The target is the tail tubular protein, with this sequence: MILNDVVAEVRNIIQDSDSNAYRYTDAMLLKFANQTLKRAAIFRPDLFALQTTLTCADGTVVQSAPSDSIRLMEVYYNTNGNGIIETTREVLDQAYPAWMTDNAANTINWIRNIRNPNKFFIYPKAPTSHQIEIEYAQTPPDYLGTATVALLPDAYFPAIIDGTVFLAESIDNEHVNSNRAALFQQSFSQALGISSQTRQITDTEGGGISEEEVV

The starting binder is a nanobody (VHH), numbered sequentially along its chain, as is the target: AVQLQASGGGFVQPGGSLRLSCAASGFTSSIYIMGWFRQAPGKEREFVSAINVKFDFTYYADSVKGRFTISRDNSKNTVYLQMNSLRAEDTATYYCAAQSPGRNIVDEPDLYDYWGQGTQVTVSS

In silico complex, binder last:
């Protein structure tokens, strides 16, 4: 995907093609396109998930996903290949009441933090420079309009156009355009499966609590 | 570390075909983007093709579109470059490369952290 192609299509849709009277510069439309990629990542973090090596924080069971993370998705194994198994705080509290103080060379378990999706726990505490393999949803950086971005399948290109149009029409001070903006937001949301996204929080977290079970 | 081994180069007449292979080994579960670059003598490396193995989508330089096809073996960490309708201008050393996770820009050689040894492709009448 080349974001300058998104900008060109957006200009045609918002009828901003008169070079003598542009409402938006190319730089402004490119900014909206990059913001749309970030919005897509919030709604569909699964599409932006990647596996990486994480160096654990020394001397603590509390770990953080990388600084560009929207959320931690999974913890897989120690880099030596020994697997790490998801468990619950309740299981560890009952089986090993002092689990937060134990140390070992390898991580055995991890605990998902439902309330803070960029934090998680490991058991036992990691030694200095311990490395594990994780999967997390990356926040996309801002891309230059000329960059060849391998971020999403081409099937999502229309969704990125629609989301960018929504931002362009929503920032405009003209009230007539707000009804059109809502249609583009609806098209963007439908292409991303946002109703499925709400239910996915329950399904993708495994033993997690659904969005309505606590209400 | 990730290690890449390129093979399949050779001598071919114009209009001929070759298939290049790039086998990846080591910690390959974190590699989502693999690509091919080429370098003719006295020139800079240029982008040829890349594949995102998570979604199986492909990218080509304009000079090779419709003639070259990148693919992968789903059961192996191997990427192929099928080169058809070869021209004299395709003569170069071909390098396979891979990115660390999260880079997402396929046509910039400085964003590739792992490089294979080159394989020579020579197209001559």
């Amino acid at each position: 995907m080349i974001l300058n192609d998104v900008v060109a299509e957006v200009r045609n849709i918002i009828q901003d093609s008169d070079s003598n009277a542009y409402r938006y510069t190319d730089a402004m439309l490119l900014k909206f396109a990059n913001q749309t990629l970030k919005r897509a990542a919030i709604f569909r973090p699964d599409l932006f998930a990647l596996q990486t090596t994480l160096t654990c924080a020394d001397g603590t069971v509390v770990q953080s996903a990388p600084s560009d993370s929207i959320r931690l998705m999974e913890v897989y194994y120690n880099t030596n290949g020994n697997g790490i198994i998801e468990t619950t705080r309740e299981v560890l509290d009952q089986a090993y009441p002092a689990w937060m103080t134990d140390n070992a060379a390898n991580t055995i378990n991890w605990i998902r933090n439902i309330r803070n999706p960029n934090k998680f726990f490991i058991y036992p505490k990691a030694p200095t420079s311990h490395q594990i393999e994780i999967e997390y949803a990356q926040t996309p950086p801002d891309y230059l309009g000329t960059a060849t971005v391998a971020l999403l399948p081409d099937a999502y290109f229309p969704a990125i156009i629609d989301g960018t149009v929504f931002l362009a029409e929503s920032i405009d001070n003209e009230h007539v355009n707000s009804n059109r903006a809502a249609l583009f937001q609806q098209s963007f949301s439908q292409a991303l499966g946002i109703s499925s996204q709400t239910r996915q929080i329950t399904d993708t977290e495994g033993g997690g609590i659904s969005e309505e079970e606590v209400v | 570390a990730v290690q890449l081994q390129a093979s399949g180069g050779g001598f071919v007449q114009p209009g001929g075909s070759l298939r290049l292979s790039c086998a990846a080994s080591g910690f390959t579960s974190s590699i989502y983007i693999m690509g091919w670059f080429r370098q003719a003598p006295g020139k800079e490396r240029e982008f040829v093709s890349a594949i995102n193995v998570k979604f199986d989508f492909t990218y080509y330089a304009d000079s090779v579109k419709g003639r070259f096809t990148i693919s992968r073996d789903n059961s192996k960490n191997t990427v192929y470059l099928q080169m058809n309708s070869l021209r004299a201008e395709d003569t170069a050393t071909y390098y396979c490369a891979a990115q660390s996770p999260g880079r997402n820009i396929v046509d910039e050689p400085d964003l590739y952290d792992y490089w294979g040894q080159g394989t020579q492709v020579t197209v001559s009448s």

Every structure and every effect on binding described here is computed rather than measured.

The first mutant is D107A, in CDR3 of the nanobody. In the starting design, our initial reference, D107 hydrogen-bonds to target T148 and rests against it. The calculation strongly disfavors the mutation, and the reference stays. No reliable binding pose emerges. Alanine is short and has no side-chain acceptor, so losing the bond to the threonine is a plausible cause.

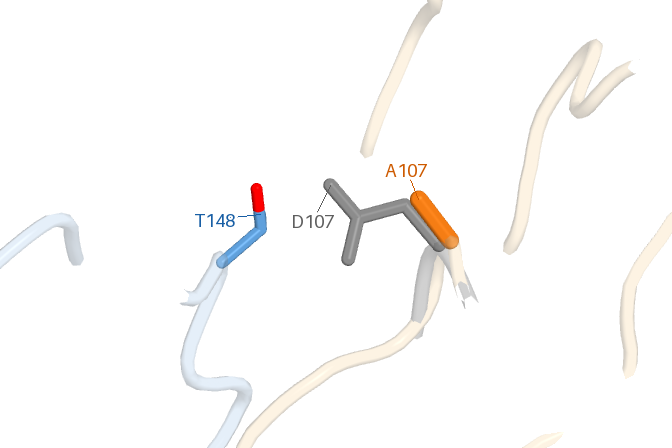
D107A is overlaid on the reference pose beside target T148, with the old side chain gray, the new one orange and target residues blue. Dashes in these pictures mark polar contacts in a single prediction; some don't hold up in repeat predictions, and the text doesn't count them.

In CDR2, F55W replaces a phenylalanine that lies against target L47 and P153. This mutant is favored by the calculation and becomes the reference, so W55 is carried forward. Tryptophan keeps the same partners. Its broader ring probably covers the nonpolar leucine and proline surfaces more fully, which shows how a side chain can improve a fit without finding new neighbors.

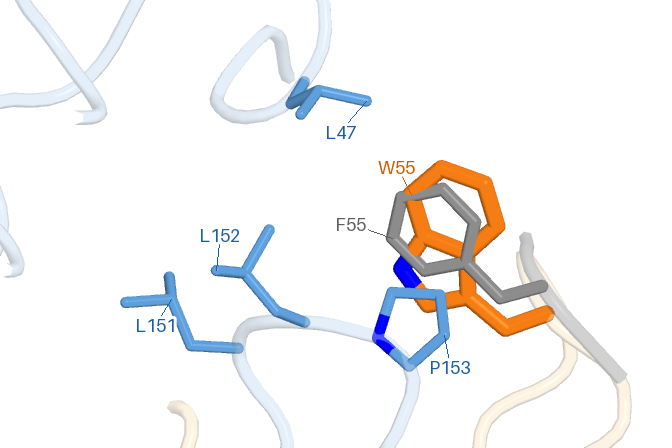
F55W is shown with target L47, L151, L152 and P153.

P101H/N104V alters CDR3. Binder P101 only grazes target L50 and Q51, while N104 hydrogen-bonds to target Q138 and pairs its backbone with that of A150. The combination is strongly disfavored and is set aside. The mutant cannot be placed on the target with confidence. Valine lacks asparagine's amide and histidine lacks proline's constraint on the backbone, so either mutation could be responsible.

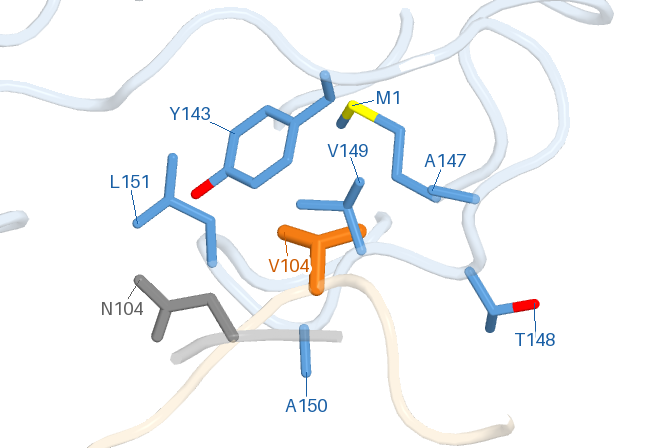
N104V is overlaid on the reference pose among target residues including Y143, A150 and L151.

P101Q changes that proline alone, at its light contact with target L50 and Q51. The calculation strongly disfavors it, and no dependable pose is found. Such a faint contact hardly explains so large an effect. Proline may instead hold CDR3 in a useful shape, or the site may lack room for a longer side chain.

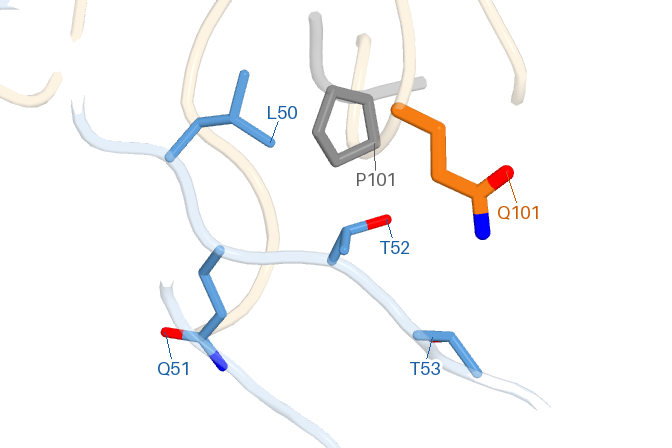
P101Q appears beside target L50, Q51, T52 and T53.

S30L/I105H spans two loops. S30 in CDR1 hydrogen-bonds to target E133, and I105 in CDR3 nestles against target Y143 and A147. This pair is heavily disfavored, leaving the reference unchanged. With no trustworthy pose, we can only reason from chemistry: leucine cannot replace serine's hydroxyl, and histidine puts a polar ring where an aliphatic group fitted. Their contributions cannot be separated.

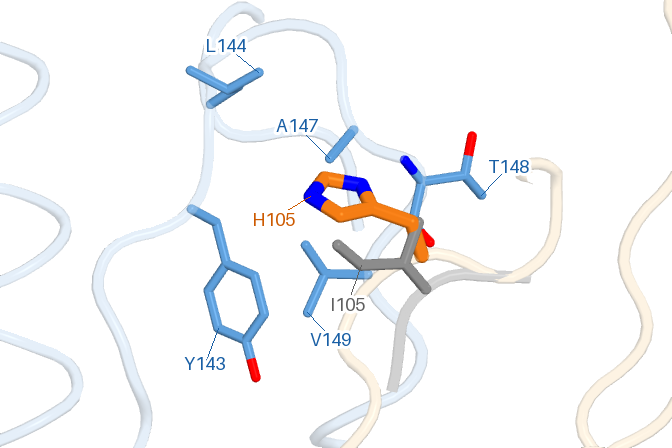
I105H is superimposed on the reference pose near target Y143, A147 and their neighbors.

In I33V/W55V, both side chains shrink. I33 in CDR1 just brushes target A150, whereas W55 in CDR2 covers target L47 and P153. The calculation disfavors this mutant by a wide margin and gives it no convincing placement. Loss of the aromatic surface is a reasonable suspect, since position 55 has already responded to ring size, but I33V may contribute.

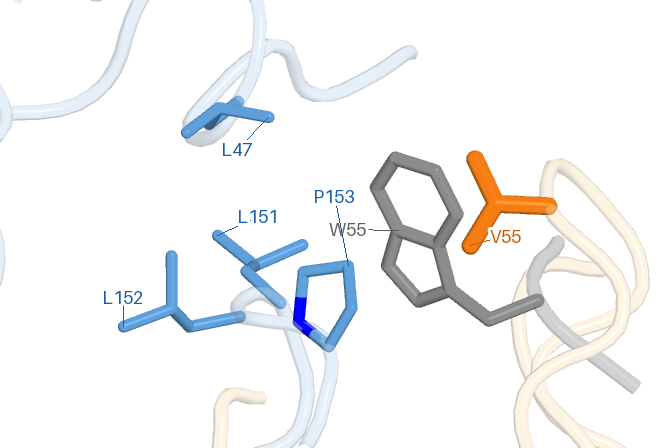
W55V is shown against target L47, L151, L152 and P153.

P101K puts lysine in place of the CDR3 proline that skims target L50 and Q51. It is strongly disfavored, and its binding arrangement is unresolved. Since neutral glutamine fares similarly, the positive charge need not be the cause. Both mutations exchange a compact ring for a long, flexible chain.

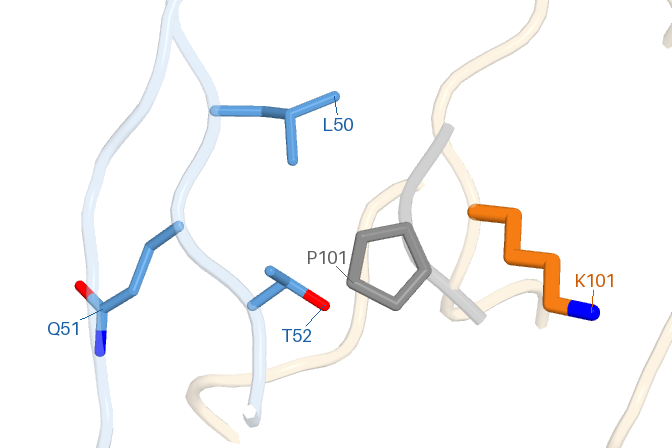
P101K is laid onto the reference pose next to target L50, Q51 and T52.

K54W changes a CDR2 lysine that donates a hydrogen bond to the backbone of target A49. Relative to the reference, the calculation strongly disfavors it. No reliable complex is predicted. Lysine can reach a backbone carbonyl with a slender, flexible arm, and a rigid indole probably cannot present its own donor in the same place.

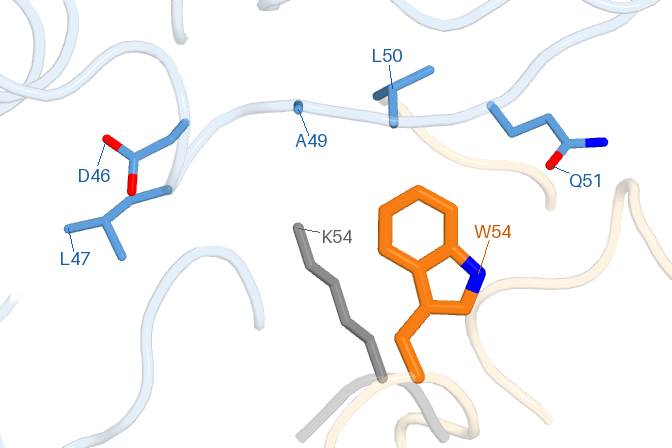
K54W is overlaid on the reference pose near target D46, A49 and adjacent residues.

Y32T, in CDR1, replaces a tyrosine that leans on target L50 and hydrogen-bonds to the backbone of Q51. The mutant is disfavored and is not kept. T32 makes no persistent contact with the target. Threonine also carries a hydroxyl, but it seems too short to span the gap, and it has no ring to lay against the leucine.

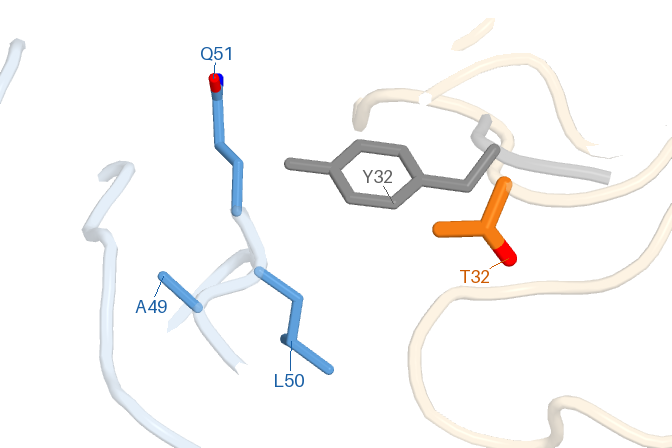
Y32T is shown with target A49, L50 and Q51.

With K54S, a small polar residue replaces the binder lysine bonded to the backbone of target A49. The result is strongly disfavored by the calculation, with no credible pose. Excess bulk therefore cannot be the whole explanation at position 54. A need for lysine's reach, perhaps together with its charge, would account for both serine and tryptophan.

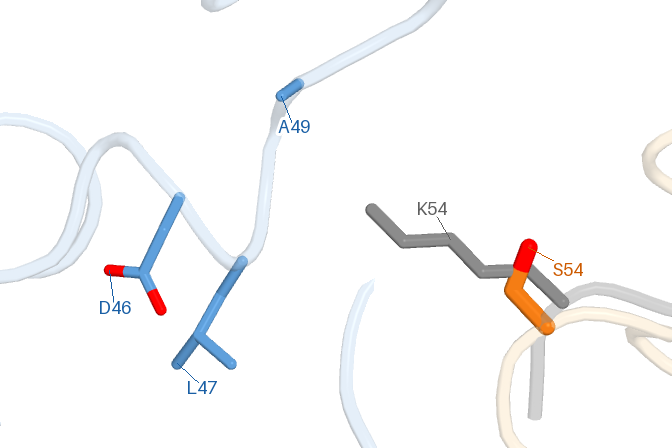
K54S appears with target D46, L47 and A49.

N104I/D107N changes two polar residues in CDR3. N104 bonds to target Q138 and, backbone to backbone, to A150, while D107 touches and hydrogen-bonds to target T148. The calculation strongly disfavors the pair and leaves its pose uncertain. Isoleucine removes an amide and branches close to the backbone, while asparagine keeps aspartate's shape but removes its charge. Either change might unsettle the loop.

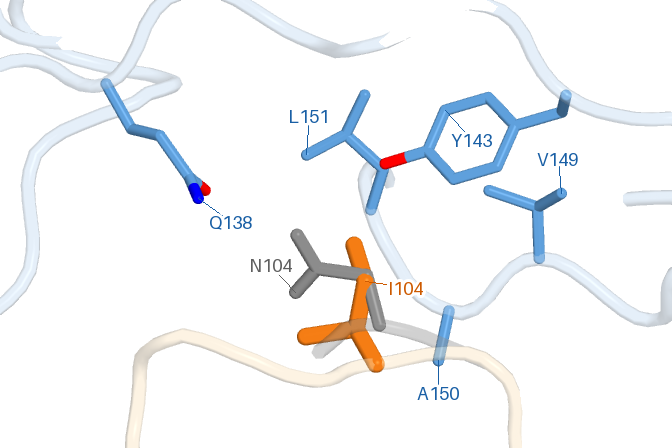
N104I is superimposed on the reference pose with target Q138, Y143, V149, A150 and L151.

D107Y places an aromatic ring where the binder's aspartate bonds to target T148. This mutation is heavily disfavored, and the nanobody has no well-defined position on the target. Because both a smaller and a larger replacement fare poorly, the site appears to prefer a short acidic group with a particular geometry.

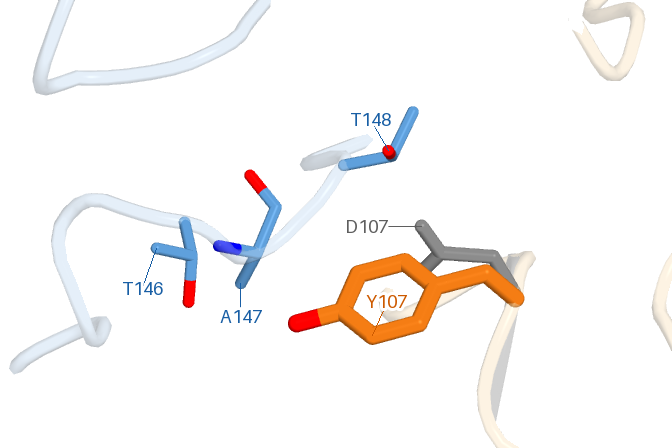
D107Y is laid onto the reference pose beside target T146, A147 and T148.

F57N/S100R combines a mutation in CDR2, where F57 rests on target P153, with one in CDR3, where S100 has no lasting target contact. The calculation strongly favors this mutant. It becomes the reference, carrying both mutations forward along with W55.

N57 now hydrogen-bonds to the backbone of target L152, and nearby binder W55 gains packing against that leucine. The smaller amide may satisfy a backbone polar group while letting the tryptophan settle closer. R100 makes no steady contact, but it could influence loop shape or overall charge, so the gain cannot be assigned to F57N alone.

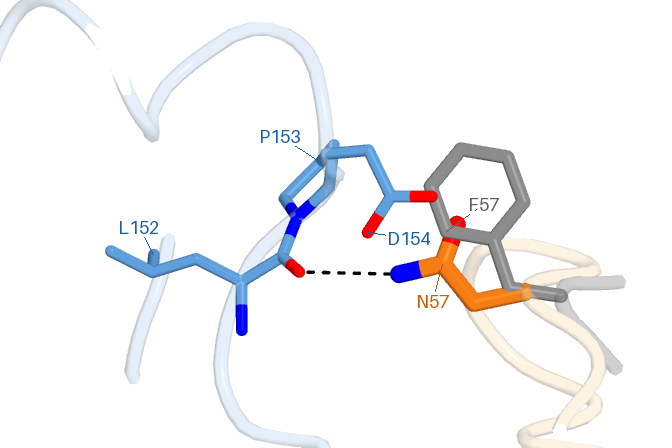
F57N is shown beside target L152, P153 and D154.

P101Y is made in this new reference, where the CDR3 proline sits against target L50 and T52. It is strongly disfavored, and no dependable pose results. An aromatic ring thus serves no better than glutamine or lysine. All these replacements are larger than proline and also free the backbone, so crowding and lost rigidity both remain possible explanations.

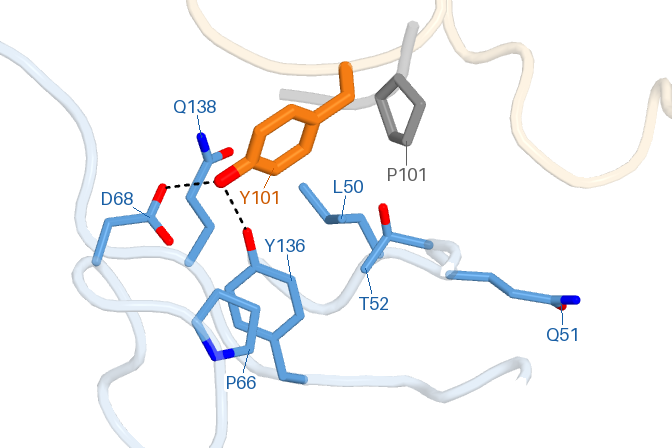
P101Y appears among target residues including L50, T52, Y136 and Q138.

K54I substitutes a branched hydrocarbon for the CDR2 lysine, which still bonds to the backbone of target A49. The calculation disfavors it sharply and cannot place the mutant reliably. Isoleucine has no side-chain donor. Taken with tryptophan and serine, it supports the inference that this position needs a donor on a long, flexible arm.

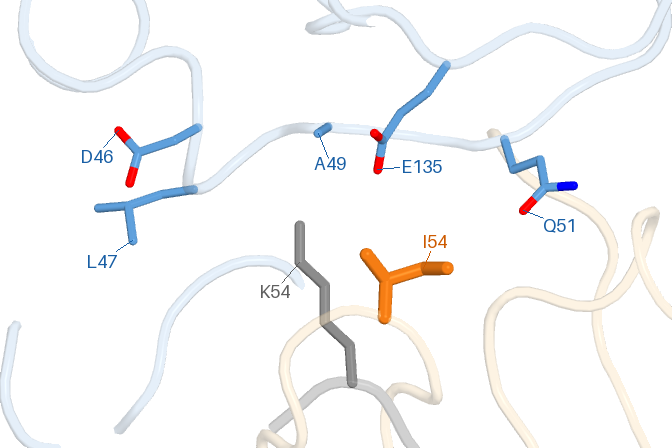
K54I is shown near target D46, L47, A49, Q51 and E135.

S30E/Y32F alters CDR1, where S30 bonds to target E133 and Y32 contacts target L50 and the backbone of Q51. The mutant is disfavored, so the reference holds. E30 finds a hydrogen bond to target T53 but brings its negative charge close to E133. F32 stays against L50 and loses the backbone bond.

The effects also spread. Binder I33 gains packing on target A150, and binder K54 and R103 gain hydrogen bonds to target D46 and Y143, respectively. Meanwhile, binder P101 loses its packing on target T52, and binder D107 its bond to T148. Charge repulsion and the lost interactions plausibly outweigh the gains, though neither mutation is isolated.

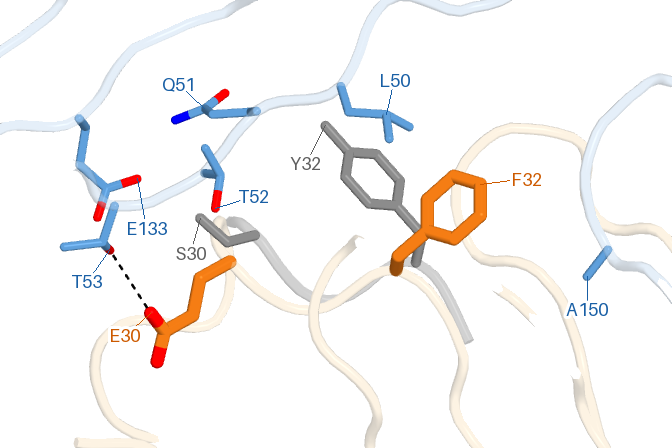
S30E/Y32F is shown with target residues including L50, Q51, T53 and E133.

S30L/D107E replaces the binder serine bonded to target E133 and lengthens the binder aspartate bonded to target T148. This combination is strongly disfavored by the calculation. L30 makes only glancing contact with target T53 and E133, whereas E107 lies against T148 and bonds to both its side chain and its backbone. The lost serine bond may matter, as may the cost of ordering a longer glutamate, but the contacts do not readily explain the size of the effect.

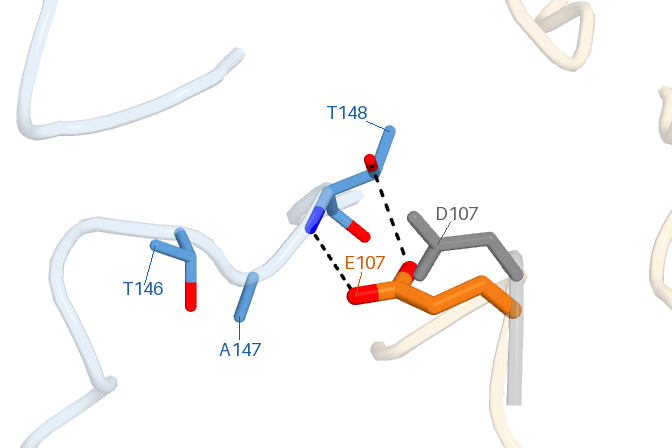
D107E appears beside target T146, A147 and T148.

Y32D/I33V changes adjacent CDR1 residues. Y32 lies on target L50 and bonds to the backbone of Q51, and I33 lightly touches target A150. The calculation disfavors the mutant, and it is not retained. Neither new residue keeps a steady target contact.

Elsewhere, binder N52 loses its bond to target A150, and W55 loses its packing on target L47 and its bond to the L151 backbone. New packing of binder W55 and N104 on target L151, and of D107 on target T148, apparently does not compensate. The resemblance to Y32T suggests that losing tyrosine matters, although valine may share the responsibility.

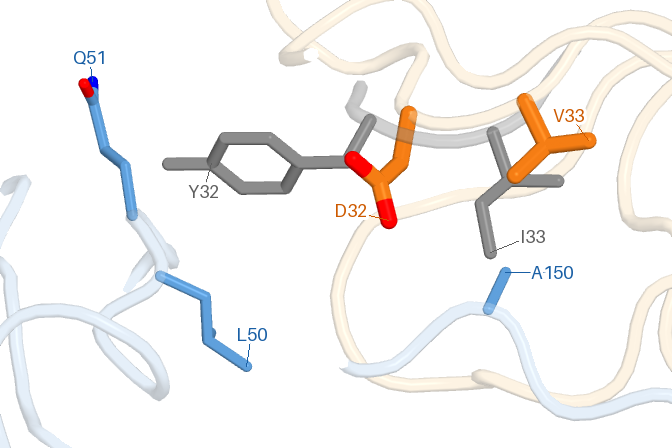
Y32D/I33V is shown with target L50, Q51 and A150.

The best design overall is F55W/F57N/S100R, which the calculation strongly favors over the start and whose interface is predicted with moderate confidence. Its sequence is: AVQLQASGGGFVQPGGSLRLSCAASGFTSSIYIMGWFRQAPGKEREFVSAINVKWDNTYYADSVKGRFTISRDNSKNTVYLQMNSLRAEDTATYYCAAQRPGRNIVDEPDLYDYWGQGTQVTVSS

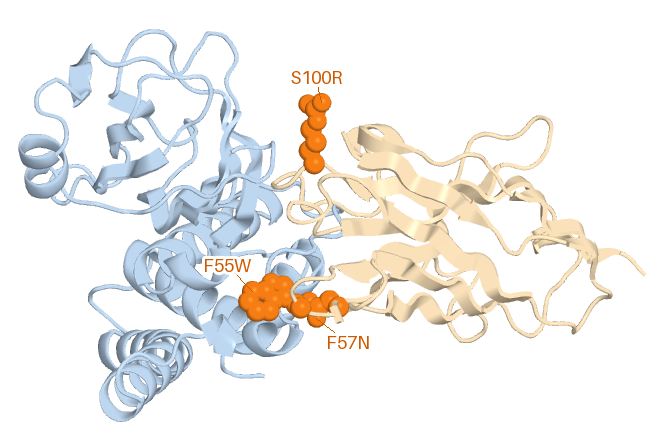
The final complex has the target in pale blue and the binder in pale orange, with the side chains from F55W/F57N/S100R as orange spheres.

The predictions favor a binder that combines hydrogen bonds to this target's exposed backbone with packing on the nonpolar side chains nearby. In CDR2, that means a large aromatic at 55, where tryptophan covers target L47, L152 and P153 and bonds to the L151 backbone. Around it, binder N52, K54 and N57 reach the backbone of target A150, A49 and L152, respectively. Lysine is preferred to every replacement tried at 54, while N57 is supported only in combination with R100.

In CDR3, the predictions favor proline at 101, against target L50 and T52, and aspartate at 107, beside target T148. Between them, the amide of N104 engages target Q138 and Y143, aliphatic I105 rests on target Y143 and A147, and the backbones of N104 and V106 pair with target A150 and T148. In CDR1, tyrosine at 32 suits target L50 and Q51, and a small hydroxyl at 30 suits target E133. The preferences at binder positions 30, 104 and 105 rest on double mutants, and those at 52 and 106 on modelled contacts alone.

The calculation argues against replacing P101 with larger residues, removing the binder's aromatic rings at 32 and 55, placing an acid next to target E133, and exchanging K54 or D107 for side chains of different reach and chemistry.